# Mutations in a nanobody designed against a PknH-like domain

The target was a PknH-like extracellular domain-containing protein from Mycobacteroides: MVVSPTYHQAVTRTVLSTVALLTAVALAGCSGTVEGQAVKPSASALGIRSINQVLPDITELAKVLGSPMKVGYPDGQPGGADILSGGFKGAEPAECVPVKLSGAQGTYQGARVKSAVVIEWETSTELKAFPRPFFSVQAAVVELGSHGDARDLYARASTLWQRCQGKTIVTHDVAVTGETFADNITQVSDAKGMLTAVDVQSAVGTSTSPNRYQRAFTAVSEYLVDVRVVNTAWRTGDSMNPDNAVAVAQLIASRISSPS

The starting nanobody (VHH) was: EVQLVESGGGVVQPGGSLRLSCAASGFMSSMYFMYWYRQAAGIERELIASISFLGSTKYADSVKGRFTISRDNSENTMYLQMNSLRAEDTGLYYCVKVFFNPWREDDITTVWGQGTLVTVSS

Co-folded model of the target and the binder:
């Protein structure tokens, strides 16, 4: 362990990836039933060359959230399944960790992950004192081998999230001070292809106000879109738009469906 | 990149008060801890106060009841209110921010400020 008074440099990765990947466009009339209906062309056939192209720019995101936004950490570099979260080692019950974390590796266990991207955005403070609302927005987008794989994984996630409704995830020994956190999973809903929940996170043994994370998870084409939103400047009496995570997930889903 | 800049240090008489500030630049992240450390000449750094991203606080016994850590709603600025200062509080005070990567919990980034000097002398 080295203790130093100097600044530590943040690790920044810039990834320029362009993959001219073209697959056959299948617009046959076999589309449109349960399976795959209405089998839409793959995102690759629609001209998506790198998964990070489905991420909204900060102007689009700011319009949806009503708050100026900037890229935080992680910064949206594409990768494979290995960039997804391994979870928290001391968390119990461990099987519910995917409900509190966007992009948890456990969500994709046994699935063929072709590519992934993870990103955090937050409200920009550089132009004014303190904007309200003040968001942290975390998203993971994962490309699987087929539309059917994505649909099946969505159904699996829905089953898991519903089993976790009302459970509390306790995570011990966080940070150098040994903090314990509790995440109470509430308001799990699967409606119209959008899986949602609220994760109420508190520090155990304290009287501090909890954070309330909005969760949204959906499948579109061969992609899963997984969003987590919190307003860290919330105060008693403030309105909290319950649809923020859904709105971000829908924005990403629309970019997958209609890439420009 | 994230940088931390402390301010508010100075010379004060015993029994006096100072308020230190730690301004952060760069991204804020929603999962972080902030700390104040101090270092007197010839002594290892001492963790004196911490505040979590949920607002929970802890203090070293040497400062408990005299020092208060807080942050404003912007989360870009942390404070240390130091009251009833004693000669042994003299030292270089550092703020520290520790970020968690929510996708990889073992990927932790620690940023140190350069320090602000507090001198308590009659």
């Amino acid at each position: 362990m080295v203790v130093s008074p100097t600044y530590h440099q943040a690790v920044t990765r810039t990834v320029l990836s362009t993959v001219a990947l073209l697959t056959a466009v299948a617009l046959a009339g076999c589309s449109g039933t349960v399976e795959g209906q209405a089998v839409k062309p793959s995102a690759s056939a629609l001209g998506i060359r790198s998964i990070n192209q489905v991420l909204p720019d900060i102007t689009e995101l700011a319009k949806v959230l009503g708050s100026p936004m900037k890229v935080g950490y992680p910064d949206g570099q594409p990768g494979g399944a290995d960039i997804l979260s391994g979870g928290f080692k001391g968390a119990e019950p461990a099987e519910c960790v995917p409900v509190k974390l966007s992009g948890a590796q456990g969500t994709y266990q046994g699935a063929r992950v072709k590519s992934a991207v993870v990103i955090e955005w937050e409200t920009s403070t550089e132009l004014k004192a303190f904007p309200r609302p003040f968001f942290s927005v975390q998203a993971a987008v994962v490309e699987l081998g087929s539309h059917g794989d994505a649909r099946d994984l969505y159904a699996r996630a829905s089953t898991l999230w519903q089993r976790c409704q009302g459970k509390t995830i306790v995570t011990h020994d966080v940070a150098v001070t040994g903090e314990t956190f509790a995440d109470n999973i509430t308001q799990v809903s699967d409606a119209k292809g959008m899986l949602t929940a609220v994760d109420v996170q508190s520090a155990v043994g304290t009287s501090t106000s909890p954070n309330r994370y909005q969760r949204a998870f959906t499948a579109v084409s061969e992609y899963l879109v997984d969003v987590r939103v919190v307003n860290t400047a919330w105060r008693t009496g403030d309105s909290m738009n319950p649809d923020n995570a859904v709105a971000v997930a829908q924005l990403i889903a629309s970019r997958i469906s209609s890439p420009s | 990149e994230v940088q931390l800049v402390e301010s508010g240090g100075g010379v004060v008489q015993p029994g006096g008060s100072l308020r230190l500030s730690c301004a952060a630049s760069g991204f804020m992240s929603s999962m972080y801890f902030m700390y104040w450390y101090r270092q007197a000449a010839g002594i290892e750094r001492e963790l004196i106060a911490s505040i979590s991203f949920l607002g929970s606080t802890k203090y070293a016994d040497s400062v408990k009841g005299r020092f208060t850590i807080s942050r404003d709603n912007s989360e870009n600025t942390m404070y240390l209110q130091m009251n009833s200062l004693r000669a042994e509080d003299t030292g270089l005070y550092y703020c520290v921010k520790v970020f968690f990567n929510p996708w990889r919990e073992d990927d932790i980034t620690t940023v140190w400020g350069q320090g602000t000097l507090v001198t308590v002398s009659s």

The site combined target strands, carrying E120, E122, Q138, F181 and Q201, with loops around Y73, S85 and V176. The binder's CDR1 met target Y73, E122 and the V176 loop, CDR2 covered target F181 and Q201, and CDR3 reached target P74 and the S85 loop. Both chains are numbered sequentially, without an antibody numbering scheme.

Every structure and outcome here was computed, and none comes from a binding measurement. Each mutant was built on, and compared with, the best design up to that point, called the parent.

## R to K at position 104 and D to P at position 107

Predicted binding was essentially unchanged by these two CDR3 mutations, and the parent was kept. Binder R104 had hydrogen-bonded to the backbone of target D82, and binder D107 to target Y73. Neither replacement held a lasting contact. The pose shifted and binder F27 gained packing against target E122, which may have offset some losses.

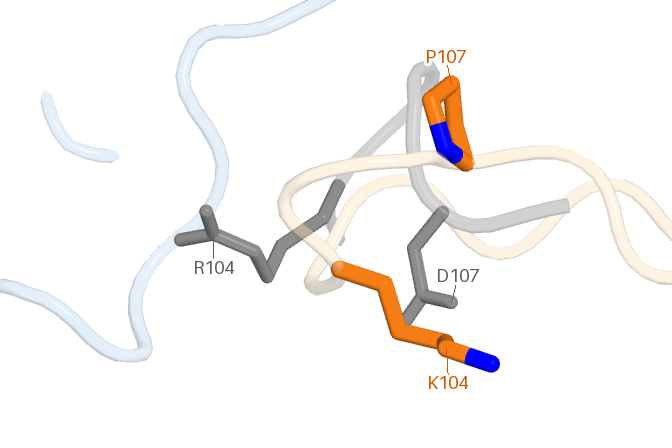
R to K at position 104 and D to P at position 107, with the old binder laid onto the new pose: old side chains are gray, new ones orange and target residues blue, though none is near enough to appear here. In every panel, a dashed line is a polar contact in that particular model; the description keeps to bonds found in a majority of the models.

## L to K at position 54

Lysine at position 54 reduced predicted binding. The parent's leucine lay against target F181, Q201, S202, A203 and N211, and its backbone hydrogen-bonded to target T208. The mutant could not be placed reliably, perhaps because a charged tip suited this enclosed spot poorly.

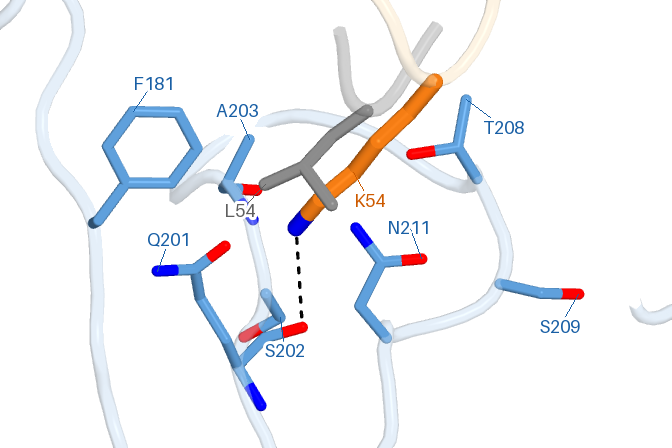
L to K at position 54, with target F181, Q201, A203 and N211.

## S to N at position 29 and L to D at position 54

The calculation disfavored this pair. Binder S29 had made a backbone hydrogen bond to target E122, and the mutant had no dependable pose. Short, charged aspartate seemed a poor substitute for leucine beside target F181, although the two mutations were not separated.

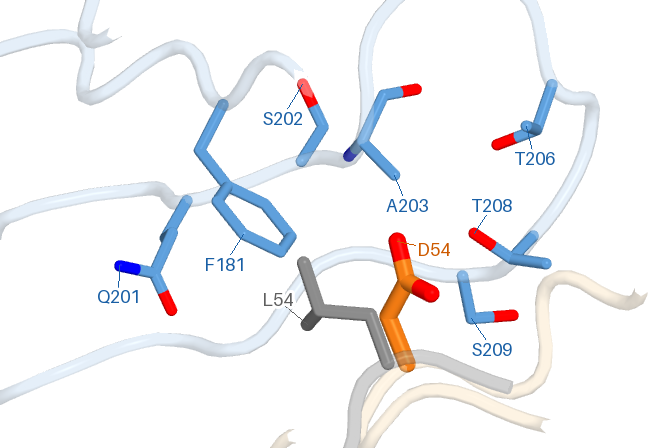
L to D at position 54, laid onto the parent's pose, with target F181, Q201 and T208.

## F to S at position 53

Predicted binding fell with serine at position 53. The parent's ring had rested on target F181 and Q201. No clear binding mode emerged for the mutant, and serine was probably too small to cover that surface.

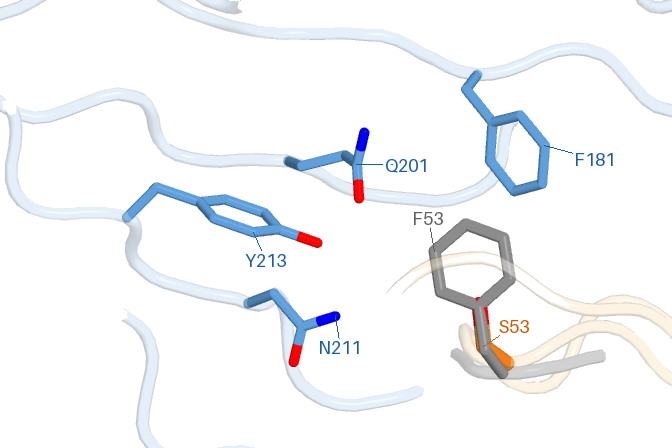
F to S at position 53, with target F181, Q201, N211 and Y213.

## S to G at position 29 and S to E at position 52

Together these mutations reduced predicted binding. Binder S29 had bonded to target E122 through its backbone, while binder S52 had no persistent contact. Glycine may have loosened CDR1, or glutamate may have crowded CDR2, but the mutant's placement was too uncertain to tell.

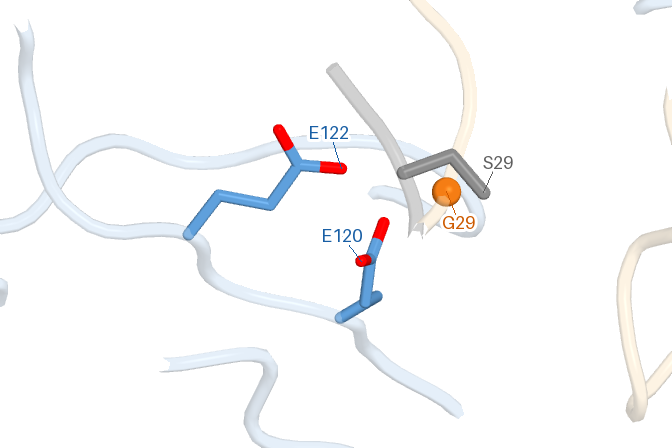
S to G at position 29, with target E120 and E122.

## S to N at position 29 and S to F at position 50

This combination was disfavored by the calculation. In the parent, S29 bonded to target E122 and S50 only grazed target T177. A bulky ring at position 50 might have obstructed the approach, but there was no reliable pose to check, and the asparagine could also have contributed.

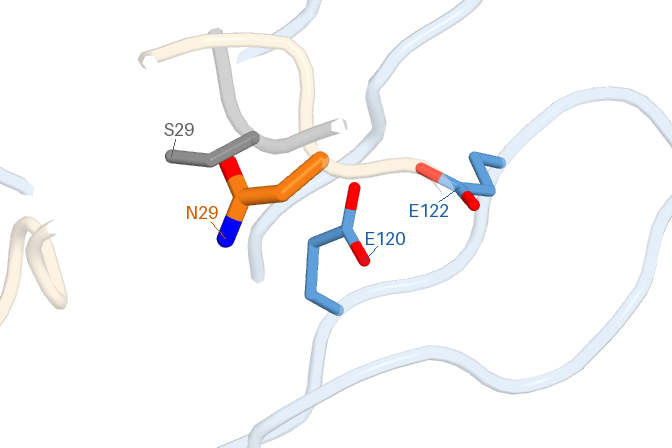
S to N at position 29, with target E120 and E122.

## L to Y at position 54 and K to T at position 58

These two CDR2 mutations lowered predicted binding and left the pose unresolved. Tyrosine may have been too large for the leucine's place between target F181 and N211. Threonine was probably too short to reach the backbone of target T177, as binder K58 had.

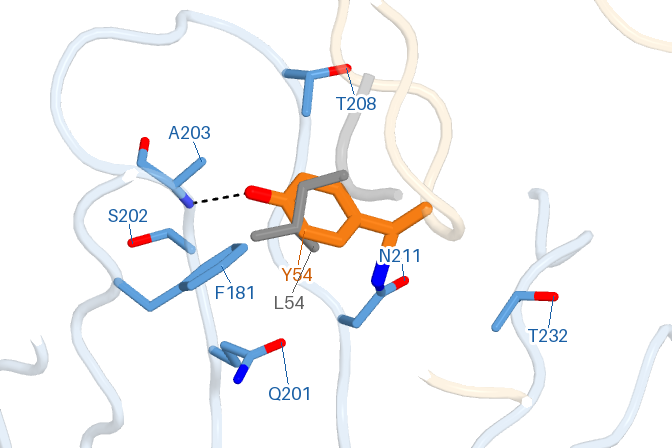
L to Y at position 54, with target F181, Q201, N211 and T232.

## M to P at position 28

Proline at position 28 was disfavored by the calculation. Binder M28 had leaned on target F134 and made a backbone hydrogen bond to target E122. Proline lacks an amide hydrogen and restricts the backbone, so it may have distorted CDR1. The mutant gave no trustworthy complex.

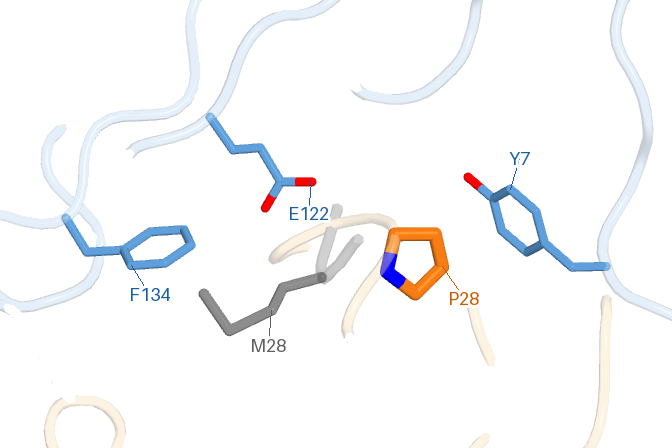
M to P at position 28, with target Y7, E122 and F134.

## F to L at position 53

With leucine at position 53, predicted binding was reduced. The mutant found no settled pose. Since leucine kept the position nonpolar, the result suggested that target F181 and Q201 were better matched by a broad, flat ring.

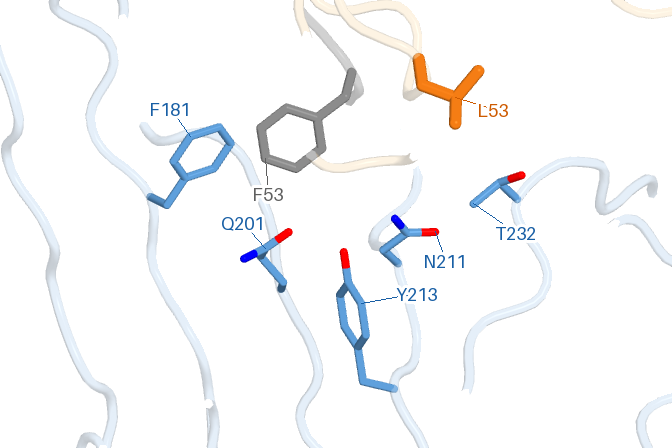
F to L at position 53, with target F181, Q201 and Y213.

## F to Y at position 33

Adding a hydroxyl to the ring at position 33 reduced predicted binding. Binder F33 had nestled among target V174, A175, E179 and F181. The hydroxyl may have lacked room or a hydrogen-bonding partner there, though the mutant could not be positioned well enough to show this.

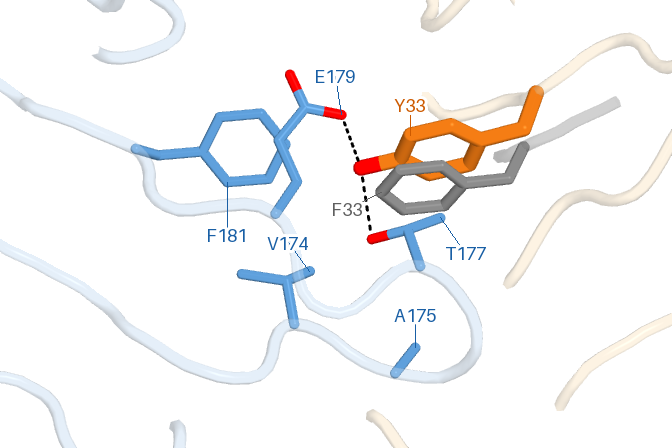
F to Y at position 33, with target V174, A175, E179 and F181.

## R to K at position 104

On its own, lysine at position 104 improved predicted binding, and this mutant became the parent. The hydrogen bond to the backbone of target D82 disappeared, as did packing between binder E105 and target G87. Binder F27 gained contact with target E120 and E122. These changes did not clearly explain the gain. The earlier neutral result with proline at position 107 suggested that the proline had cancelled it.

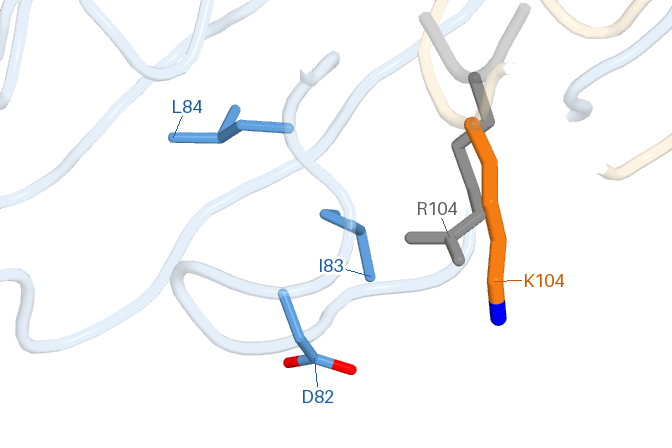
R to K at position 104, with target D82, I83 and L84.

## W to F at position 103

The calculation favored phenylalanine at position 103, and it was carried forward. Like tryptophan, it touched target P74, V118 and Q138 and bonded backbone to backbone with target S85. It gave up a hydrogen bond to the backbone of target S102 and packing on target S85 and G103, but now lay against target S102, I119 and A139. Binder P102 also settled onto target P74. The smaller ring may have fitted this largely nonpolar hollow more closely.

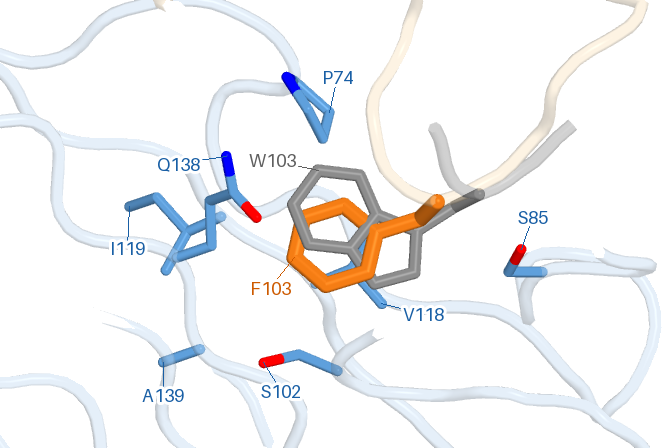
W to F at position 103, with target P74, V118, I119, Q138 and A139.

## L to Y at position 54 and D to W at position 107

Predicted binding was sharply reduced by this pair. The parent had L54 against the target's F181 patch and D107 hydrogen-bonded to target Y73, whereas the mutant had no credible pose. Both new side chains were bulkier, so crowding was plausible at either site. Tyrosine at position 54 had now appeared in two disfavored mutants, but never alone.

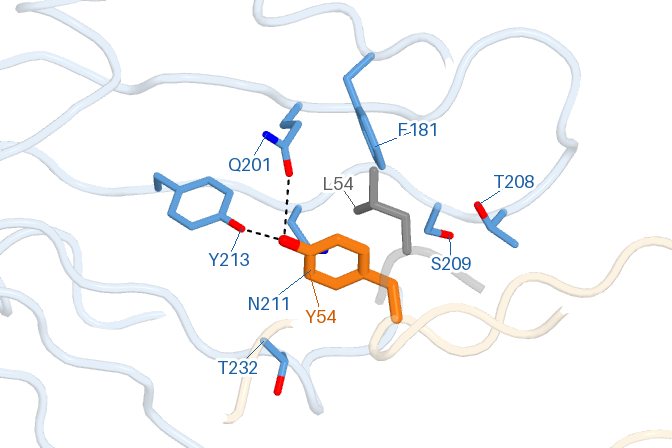
L to Y at position 54, with target F181, Q201, N211 and Y213.

## F to Y at position 27 and F to Y at position 53

The two tyrosines improved predicted binding and both passed into the new parent. Binder Y27 kept the contacts with target G72 and Y73, added packing with target E120 and E122, and hydrogen-bonded to E120 and the Y73 backbone. Binder Y53 stayed on target F181 and Q201 and gained a hydrogen bond to Q201. Binder G26 lost its bond to target K70. Each hydroxyl apparently found a polar partner while its ring stayed packed, but their separate contributions were unknown.

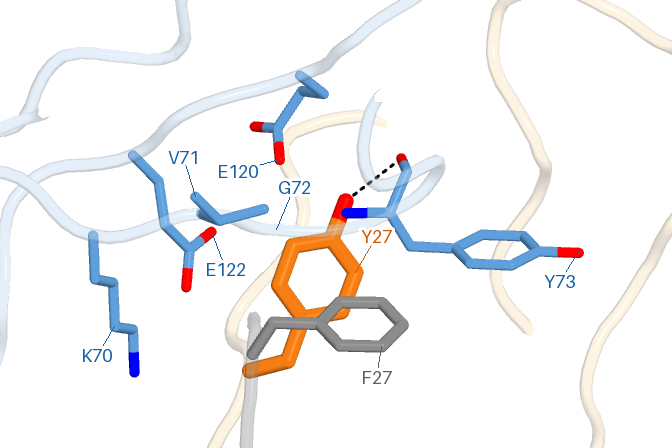
F to Y at position 27, with target G72, Y73, E120 and E122.

## L to N at position 54

Asparagine at position 54 was strongly disfavored by the calculation. It kept contact with target F181 and the backbone bond to target T208, but lost target Q201, S202, A203 and N211. The pose moved, and binder Y27 lost its hydrogen bonds to target Y73 and E120. Asparagine is close to leucine in size, so polarity was the likelier cause.

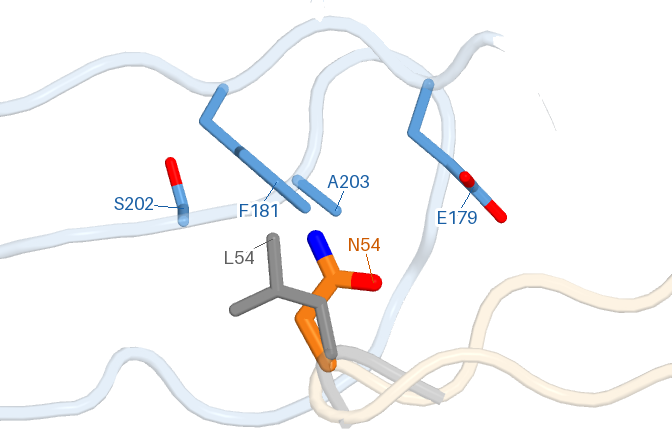
L to N at position 54, with the old binder laid onto the new pose beside target E179, F181, S202 and A203.

## Y to H at position 27 and V to E at position 98

Predicted binding improved with this pair, and both mutations were kept. Binder H27 traded the tyrosine's contacts for a hydrogen bond to the backbone of target V71. Binder V98 had made no stable contact, and E98 only brushed target A175 and V176.

Neighboring CDR1 contacts were rearranged. Binder M28 left target E122 and F134 to bond backbone to backbone with target Y73. Binder S29 lost its bond to target E122, while binder S30 gained bonds to target E120. This arrangement may account for the improvement, but neither mutation could be credited alone.

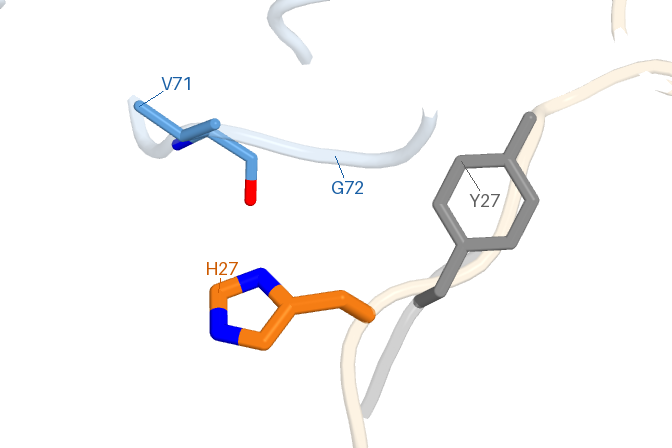
Y to H at position 27, with the old binder laid onto the new pose beside target V71 and G72.

## The resulting design

The last mutant was the best overall, with a confidently modelled interface and predicted binding greatly improved over the start. Its net mutations were F to H at position 27, F to Y at position 53, V to E at position 98, W to F at position 103 and R to K at position 104.

Its sequence was: EVQLVESGGGVVQPGGSLRLSCAASGHMSSMYFMYWYRQAAGIERELIASISYLGSTKYADSVKGRFTISRDNSENTMYLQMNSLRAEDTGLYYCVKEFFNPFKEDDITTVWGQGTLVTVSS

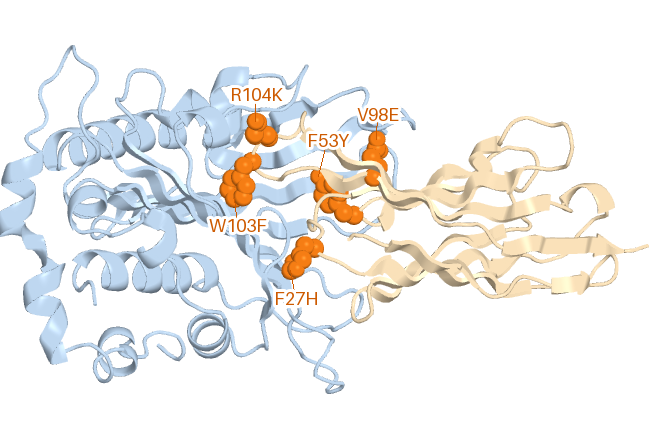
The final complex, with the target pale blue, the binder pale orange and side chains that differ from the start as orange spheres.

## What this target wants from a binder

The predictions favored close packing around target F181 by binder positions 33, 53 and 54. Position 33 did better with phenylalanine than tyrosine. Position 53 preferred an aromatic ring, with tyrosine able to bond to target Q201. Position 54 preferred leucine, and every mutant that replaced it was disfavored.

In CDR3, the calculation favored phenylalanine over tryptophan at position 103, against target P74, V118 and Q138, and lysine over arginine at position 104. In CDR1, the favored mutants made hydrogen bonds to target E120 and the backbone from V71 to Y73. They had a ring capable of hydrogen bonding at position 27, best of all histidine paired with glutamate at position 98.

The predictions argued against charged or polar residues at position 54, serine or leucine at position 53, a hydroxyl on the ring at position 33, and proline at position 28. Mutations at positions 29, 50, 52, 58 and 107 appeared only in pairs that brought no improvement, so the case against each was weaker.